# Mutating an antibody Fv against an alphaproteobacterial exoprotein

The target was a large exoprotein involved in heme utilization or adhesion, from Alphaproteobacteria.

Target sequence, possibly a single domain: MIRFATMSAAAAVALSVLSSLPASARTPYDGAWSVVIITDRGTCDRAYRYSVQITDGIVRYSGEMGMDFRGRVGRGGSVAVSVAAGGSRADGTGRLGQSYGGGSWRGNSSTGQCSGRWTAERR

Starting Fv, with heavy (H:) and light (L:) chains each numbered sequentially: VH: EVQLVQSGAEVKKPGESLKISCKGSGYDSTFPNIGWVRQMPGKGLEWMGLIYTFELEVEYSPSFQGQVTISADKSITTAYLQWSSLKASDTAMYYCARLFAFLSPYLASWGQGTLVTVSS VL: DIVMTQTPLSSPVTLGQPASISCRSSQSLLSKNGNDLLSWLQQRPGQPPRLLIYEGSYRFSGVPDRFSGSGAGTDFTLKISRVEAEDVGVYYCMQVLQPPHTFGGGTKVEIK

Here is the predicted structure of the unmutated complex.
């Protein structure tokens, strides 16, 4: 749990500080993660490893140009990710814990439908 | 951003061996699948094959099967193209290219090329 | 092998005018998901190839919108709506439907 506290002359006035949180909030899941994506069905690559960064619950991936990558981790660890390129897209869901996570994904690649699972490990 | 940096130009004689490299930079523990493409002087592009870097499996074009060896070293994010015995007809520019692996098979990023000259 | 035939072999064009490059495959490039597995590459003089268009018509990131791809099945076209000096080079189509992947013979675009 990450705290930003401004301590001000707060005996009487600090009541406003206790009721306000920073406009942007870190999550317990923030940091660097190694993600392995495994294709169980379809023509997509059998397996590939990605390094991703989570900042304020937002999953970022910058290693691949030409992809529309969007991802979030909710405060309970729920994961939703979508990736699109051209006429193709994939959607992933799952959950992160403190150091590990996993889930499933499904997509339409340019060559056909693919689906599988993913695992993640904190770095 | 991912950049592919290839080893420098080579001048060789027929019968000599050679191994050229393609190193990914800017990777954050990602090592993409790598394809190799030949371009003979004044000619077009030819697909040689692809290495799947997670499994270290190679898919060769039939024209190049048995003529070259494609390999990789995950620990230094480097792919290789190798000949055991060069021929004058191997004189060409050789490119590596990153396969956009997850959704679509296309060659998104290309190395700068390695010119190989084989002459007696 | 899927044979890729490009025309014309050379396309001299006046600066600011359109250019059109044709690519024909010996068999359909349509995948069962309805995607045409055809890419267009540009190779400027002295440079490696770069990706322009994938899946027949999708512009790769950073490619100017004066480049467009069209066609389906066996017949594909790359168009440059207004040719600029930096567009000089050789353009290749490439099929990625099945191994061995194959390229067209190239079309040289040059000014004048």
């Amino acid at each position: 749990m990450i705290r930003f506290a401004t301590m001000s002359a707060a005996a009487a006035v600090a009541l406003s500080v206790l009721s306000s949180l920073p406009a942007s909030a870190r999550t317990p899941y923030d940091g660097a993660w190694s993600v392995v994506i495994i294709t169980d069905r379809g023509t997509c690559d059998r397996a590939y490893r990605y390094s991703v960064q989570i900042t304020d619950g937002i999953v970022r991936y910058s290693g691949e140009m030409g992809m529309d990558f969007r991802g979030r981790v909710g405060r309970g660890g729920s994961v939703a990710v979508s990736v699109a390129a051209g006429g193709s897209r994939a959607d992933g869901t799952g959950r992160l814990g403190q150091s590990y996570g996993g889930g499933s994904w499904r997509g339409n690649s340019s060559t056909g439908q693919c689906s599988g699972r993913w695992t993640a490990e904190r770095r | 951003e991912v950049q592919l940096v290839q080893s420098g130009a080579e001048v060789k004689k027929p019968g000599e061996s050679l191994k050229i490299s393609c190193k990914g930079s800017g990777y954050d523990s990602t090592f993409p699948n790598i394809g190799w493409v030949r371009q003979m002087p004044g000619k077009g592009l030819e697909w040689m094959g692809l290495i799947y870097t997670f499994e270290l499996e190679v898919e060769y074009s039939p024209s190049f099967q048995g003529q070259v060896t494609i390999s990789a070293d995950k620990s230094i994010t480097t792919a290789y193209l190798q000949w055991s015995s060069l021929k004058a007809s191997d004189t060409a520019m050789y490119y590596c290219a990153r396969l956009f692996a997850f959704l679509s098979p296309y060659l998104a990023s290309w190395g700068q090329g390695t010119l190989v000259t084989v002459s007696s | 092998d899927i044979v890729m035939t490009q025309t014309p072999l050379s396309s001299p064009v006046t600066l600011g005018q359109p250019a059109s490059i044709s690519c024909r495959s010996s068999q359909s490039l349509l995948s069962k998901n309805g995607n045409d597995l055809l890419s267009w590459l540009q190779q400027r003089p002295g440079q490696p190839p770069r990706l322009l268009i994938y899946e027949g018509s999708y512009r790769f990131s950073g490619v100017p919108d004066r480049f467009s791809g069209s066609g389906a099945g066996t017949d594909f076209t790359l168009k440059i709506s207004r040719v600029e000096a930096e567009d000089v080079g050789v353009y290749y189509c490439m099929q990625v439907l099945q191994p061995p992947h194959t390229f067209g013979g190239g079309t040289k675009v040059e000014i004048k």

Every structure and binding outcome here came from computation, not measurement.

## Trial 1: L:L37H

L:Leu37, in CDR-L1, rested against the target's Ser110 and was changed to histidine. The variant was predicted to be a compromised binder relative to the starting Fv, which remained the template, the best design so far. No reliable pose emerged, but a polar, rigid ring may have fitted poorly where leucine had packed.

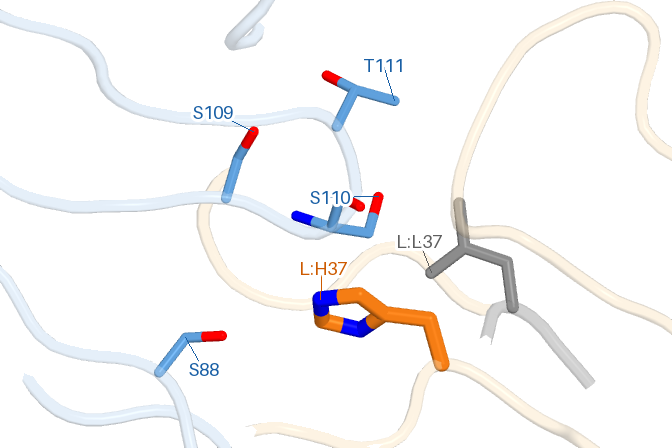
L:L37H, with the old side chain gray, the new one orange, and target residues, including Ser110 and Thr111, blue. The close-ups each come from a single predicted structure, whose polar contacts are dashed; the discussion ignores those that don't recur across predictions.

## Trial 2: H:F102N

Asparagine replaced H:Phe102, a CDR-H3 residue that lay against the target's Ile37, Ala90 and Trp105. In short, the prediction was worse binding. The variant could not be placed with confidence, but a small amide probably could not cover this hydrophobic patch as the phenyl ring had.

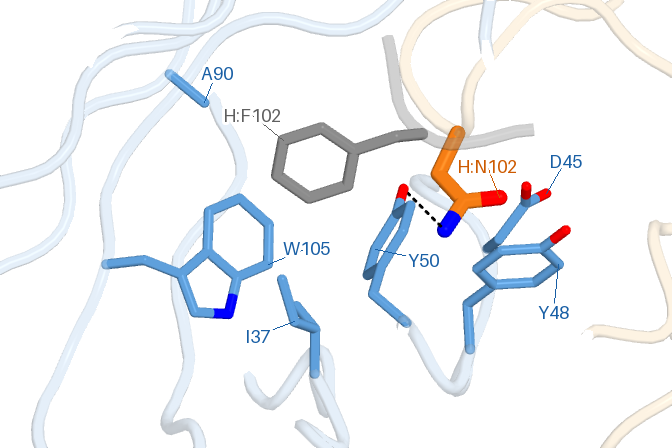
H:F102N among the target's Ile37, Ala90 and Trp105.

## Trial 3: H:E55D and H:F100H

H:Glu55 in CDR-H2, which touched the target's Arg46, became aspartate, while H:Phe100 in CDR-H3, which touched its Glu64 and Met67, became histidine. With both mutations, the modelled complex appeared less stable than the template's. Its geometry was uncertain, and either the acid's shorter reach or the ring's greater polarity could have been responsible.

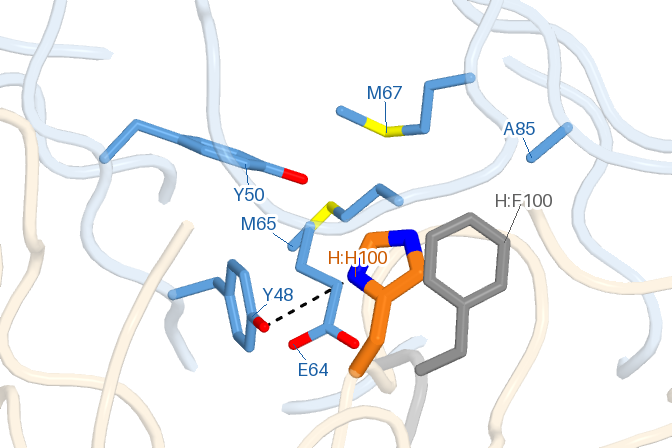
H:F100H near the target's Glu64 and Met67.

## Trial 4: H:E55D and H:F100L

The same aspartate beside the target's Arg46 was paired with leucine in place of H:Phe100, the neighbour of its Glu64 and Met67. Grafting these onto the template loosened its predicted grip. No dependable pose resulted. Keeping position 100 hydrophobic was not enough in this pairing, perhaps because the flat ring mattered or because aspartate carried its own cost.

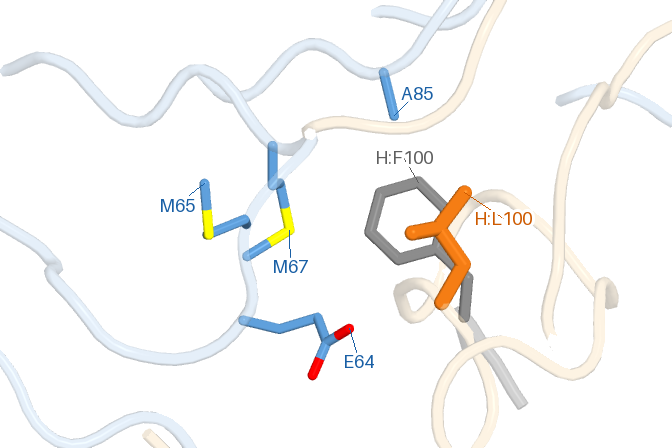
H:F100L with the target's Glu64, Met65, Met67 and Ala85.

## Trial 5: H:F100V and L:S31F

Valine replaced H:Phe100 against the target's Glu64 and Met67, and phenylalanine replaced L:Ser31 of CDR-L1, which hydrogen-bonded to the target's Ser110 backbone. In the prediction, this variant behaved as a weaker binder than the template. Its contacts were unresolved. Valine offers less packing surface and phenylalanine has no hydroxyl to make that bond, so either may have hurt.

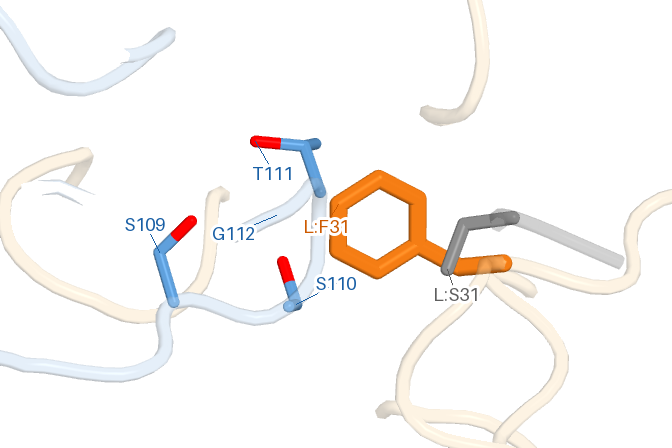
L:S31F laid onto the template's pose, beside the target's Ser110 and Thr111.

## Trial 6: H:S29F and H:E55D

H:Ser29 in CDR-H1, hydrogen-bonded to the target's Arg49, became phenylalanine, and H:Glu55 beside its Arg46 again became aspartate. The computed verdict was likely worse binding. Without a trustworthy pose, the loss of serine's hydroxyl was only one candidate cause, since H:E55D was never tested alone.

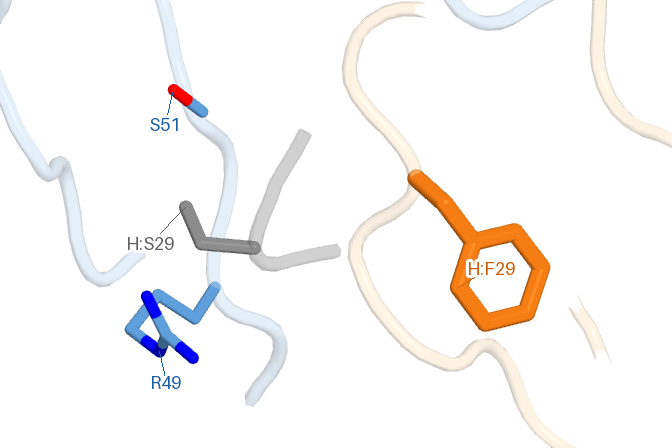
H:S29F laid onto the template's pose, near the target's Arg49 and Ser51.

## Trial 7: H:F100I and H:F102Y

Isoleucine replaced H:Phe100 at the target's Glu64 and Met67, and tyrosine replaced H:Phe102 at its Ile37, Ala90 and Trp105. The resulting complex was predicted to be less stable than the template's. No clear binding mode emerged. Tyrosine may have pushed a hydroxyl into nonpolar surroundings, or branched isoleucine may have substituted poorly for a ring.

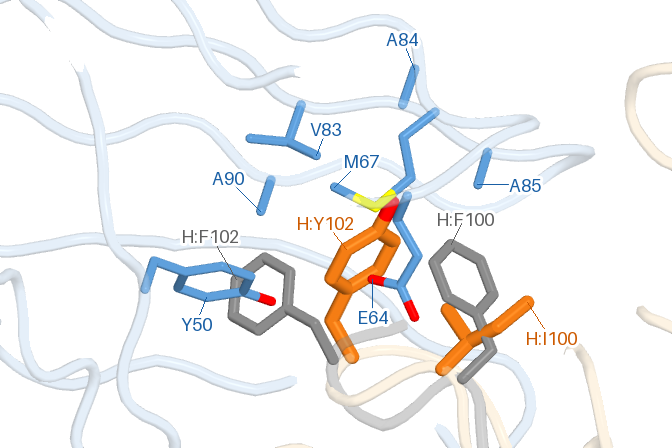
H:F100I and H:F102Y with the target's Tyr50, Glu64, Met67 and Ala90.

## Trial 8: L:N33S

L:Asn33 in CDR-L1 hydrogen-bonded to the target's backbone at Ser109 and Gly112 and also leaned on that glycine. Putting serine there improved the template's predicted grip, and the mutation was carried forward.

Serine kept both hydrogen bonds without the packing. Elsewhere, H:Phe100 gained contact with the target's Gly66, H:Ala101 with its Met67 and H:Phe102 with its Tyr50, while H:Leu103 left its Ala84. A smaller side chain serving the same backbone partners may have let CDR-H3 settle more closely.

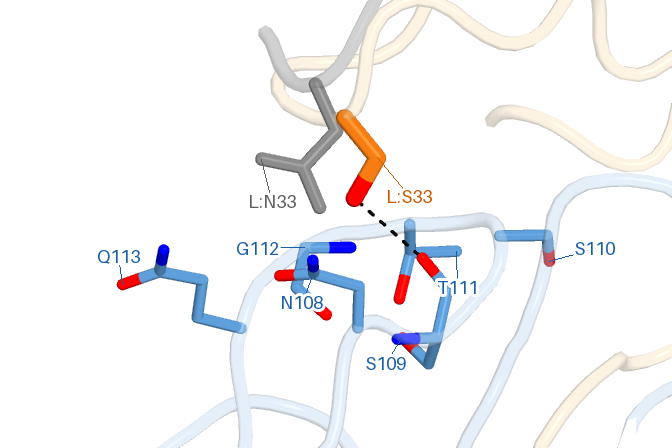
L:N33S beside the target's Asn108 to Gln113 segment.

## Trial 9: H:L103S and L:N35Y

H:Leu103 in CDR-H3, which contacted the target's Ser88 and bonded through its own backbone to the target's Ser110, became serine. L:Asn35 in CDR-L1, also against Ser110, became tyrosine. The variant was modelled as a severely compromised binder relative to the new template. It had no convincing pose. Lost leucine packing, crowding by tyrosine, or both could have explained the large drop.

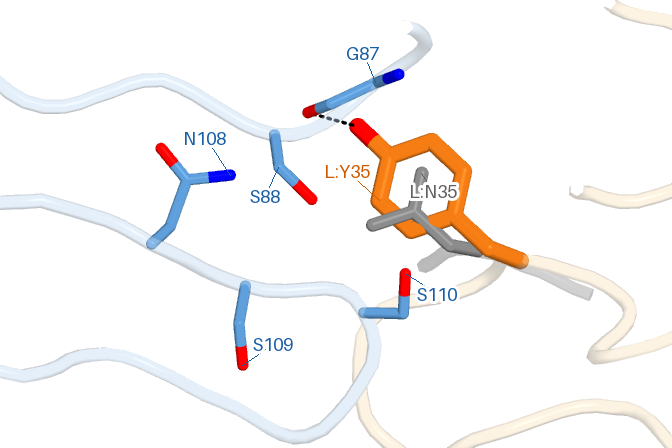
L:N35Y near the target's Gly87, Ser88 and Ser110.

## Trial 10: L:Y54G

Glycine replaced L:Tyr54, a framework residue that covered the target's Ala85 and Gly86 and hydrogen-bonded to the latter's backbone. Put briefly, far worse binding was predicted. Although the new arrangement was uncertain, removing the side chain presumably sacrificed both the packing and the bond, and may have loosened the framework itself.

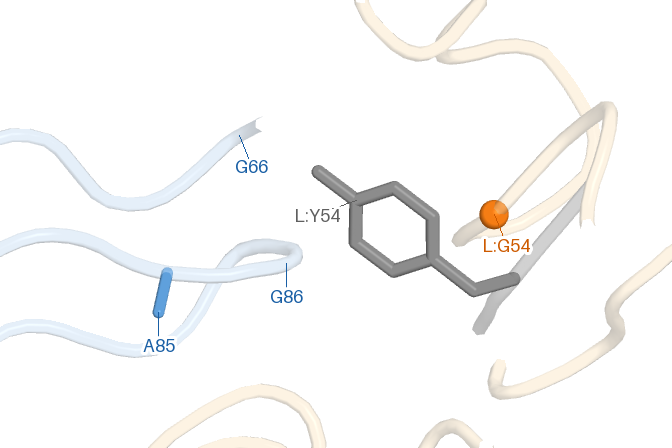
L:Y54G with the target's Gly66, Ala85 and Gly86.

## Trial 11: H:A101N and L:N35I

H:Ala101 in CDR-H3, which touched the target's Met67 and made a backbone hydrogen bond to its Glu64, became asparagine. L:Asn35, against the target's Ser110, became isoleucine. Carrying both, the modelled complex appeared more stable, and this variant became the template.

H:Asn101 kept the Met67 contact but not the bond, while L:Ile35 reached the target's Gly87 as well as Ser110. H:Leu103 gained packing with the target's Arg89 and Ala90 and gave up a hydrogen bond to its Ser110. Isoleucine may have supplied useful nonpolar surface with less bulk than tyrosine, but neither mutation could be credited separately.

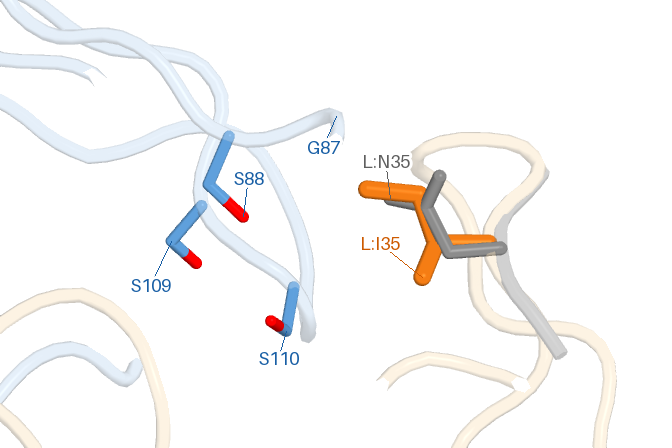
L:N35I beside the target's Gly87 and Ser110.

## Trial 12: H:L99I and H:F100R

In CDR-H3, isoleucine replaced H:Leu99, which grazed the target's Tyr48, and arginine replaced H:Phe100, by then seated on its Gly66 and Ala85. Adding the pair weakened the template's computed hold.

H:Ile99 made no consistent contact, and H:Arg100 only brushed the target's Asp45 and Tyr48. Neighbouring contacts shifted, with H:Asn101 leaving the target's Met67. Exchanging a packed ring for a flexible charge was a plausible cause. Every variant lacking H:Phe100 fared worse, though each carried a second mutation.

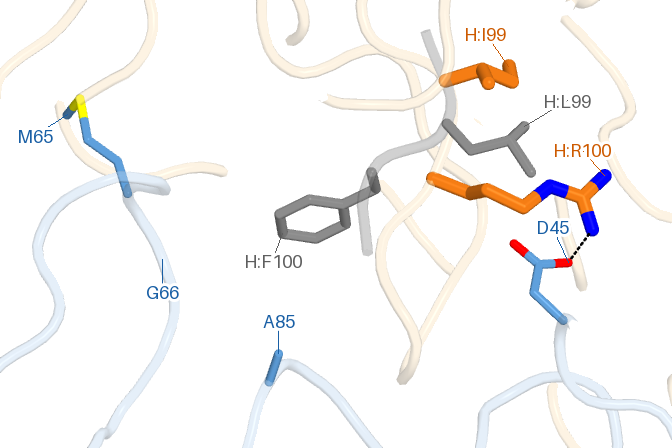
H:L99I and H:F100R with the target's Asp45, Gly66 and Ala85.

## Trial 13: H:S104V

H:Ser104 in CDR-H3, now only lightly touching the target's Ser88 and Ser110, became valine. The variant was predicted to bind about as well as the template, which was retained. Valine skimmed the same residues and the target's Ala85, and H:Leu103 gained contact with its Val83. Position 104 seemed too loosely engaged for this exchange to matter.

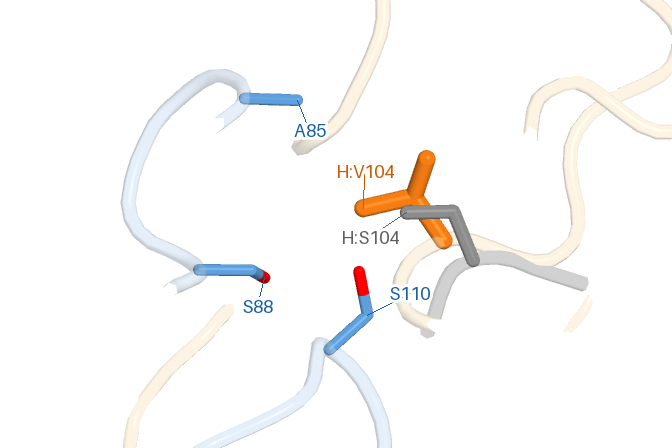
H:S104V near the target's Ala85, Ser88 and Ser110.

## Trial 14: H:R98F

Phenylalanine replaced H:Arg98 of CDR-H3, which lay against the target's Glu64 and formed a salt bridge with it. The prediction came down to poorer binding, so arginine stayed.

The ring settled on the target's Met65 instead. H:Phe100 moved from the target's Gly66 and Ala85 to its Tyr50, and H:Phe54 lost its contact with the target's Val36. Although H:Leu103 added contacts, the gains apparently did not repay the lost charge pairing and displaced packing.

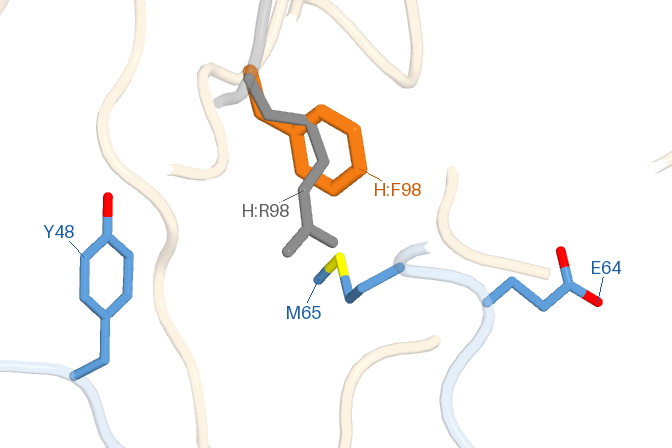
H:R98F with the target's Tyr48, Glu64 and Met65.

## Trial 15: H:P32G and L:K32S

H:Pro32 in CDR-H1, just touching the target's Tyr48, became glycine. L:Lys32 in CDR-L1, at the edge of the target's Thr111 and Gly112, became serine. The modelled complex appeared more stable than the template's, and both mutations were kept.

Each new residue made the same faint contacts as before, but H:Tyr106 gained a hydrogen bond to the target's Ser110. The local contacts did not explain the improvement, which may have come from an indirect adjustment of the loops.

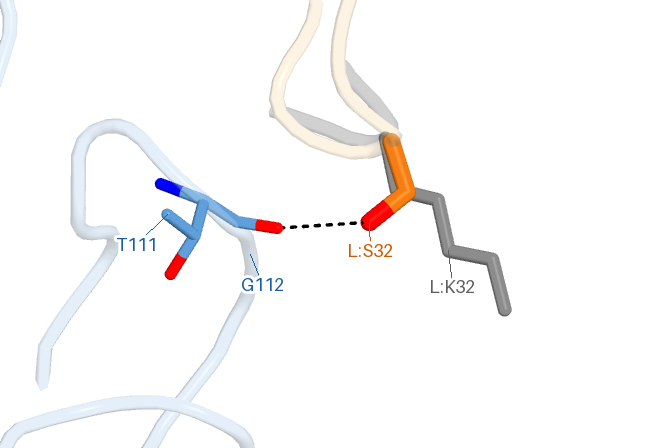
L:K32S beside the target's Thr111 and Gly112.

## The resulting design

The best design carried H:P32G, H:A101N, L:K32S, L:N33S and L:N35I. It was predicted to bind far better than the starting Fv, with moderate confidence in the modelled interface.

Final Fv: VH: EVQLVQSGAEVKKPGESLKISCKGSGYDSTFGNIGWVRQMPGKGLEWMGLIYTFELEVEYSPSFQGQVTISADKSITTAYLQWSSLKASDTAMYYCARLFNFLSPYLASWGQGTLVTVSS VL: DIVMTQTPLSSPVTLGQPASISCRSSQSLLSSSGIDLLSWLQQRPGQPPRLLIYEGSYRFSGVPDRFSGSGAGTDFTLKISRVEAEDVGVYYCMQVLQPPHTFGGGTKVEIK

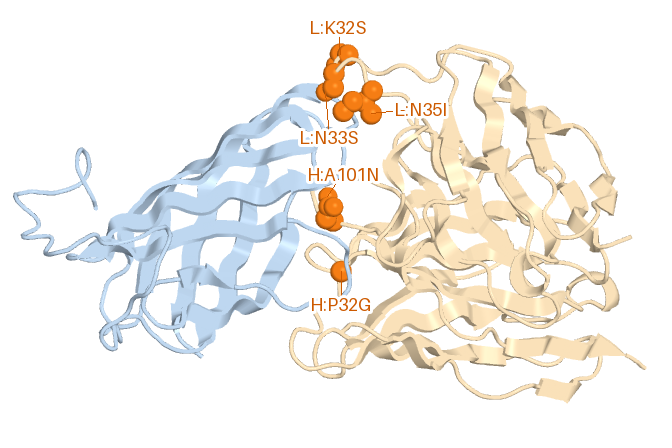
The final complex, with the target pale blue, the binder pale orange and the side chains that differ from the start as orange spheres.

## What the target asked of a binder

The predictions favored a hydrophobic CDR-H3. The clearest case was H:Phe102, which ended against the target's Ile37, Tyr48, Tyr50 and Trp105. Paired mutations also suggested keeping H:Phe100 on the target's Gly66, Met67 and Ala85, and H:Leu103 along its Ser88 to Ala90 strand. Nearby, L:Tyr54 supplied both a ring and a hydrogen bond at the target's Gly86.

Around the target's Ser110 loop, the predictions favored small hydrogen-bonding residues, L:Ser33 and probably L:Ser31, backed by aliphatic packing from L:Leu37 and perhaps L:Ile35. They preferred arginine to phenylalanine at H:98, although its partner in the final model was the target's Tyr48 rather than Glu64. H:Glu55 and H:Glu57 ended in salt bridges with the target's Arg46, consistent with a preference for long acidic side chains there.

The predictions argued against polar replacements for the packed hydrophobic residues, against stripping L:Tyr54 and, less certainly, against large aromatic rings in place of small polar contacts. The predicted gains came from mutations around the main hydrophobic residues that left those residues intact.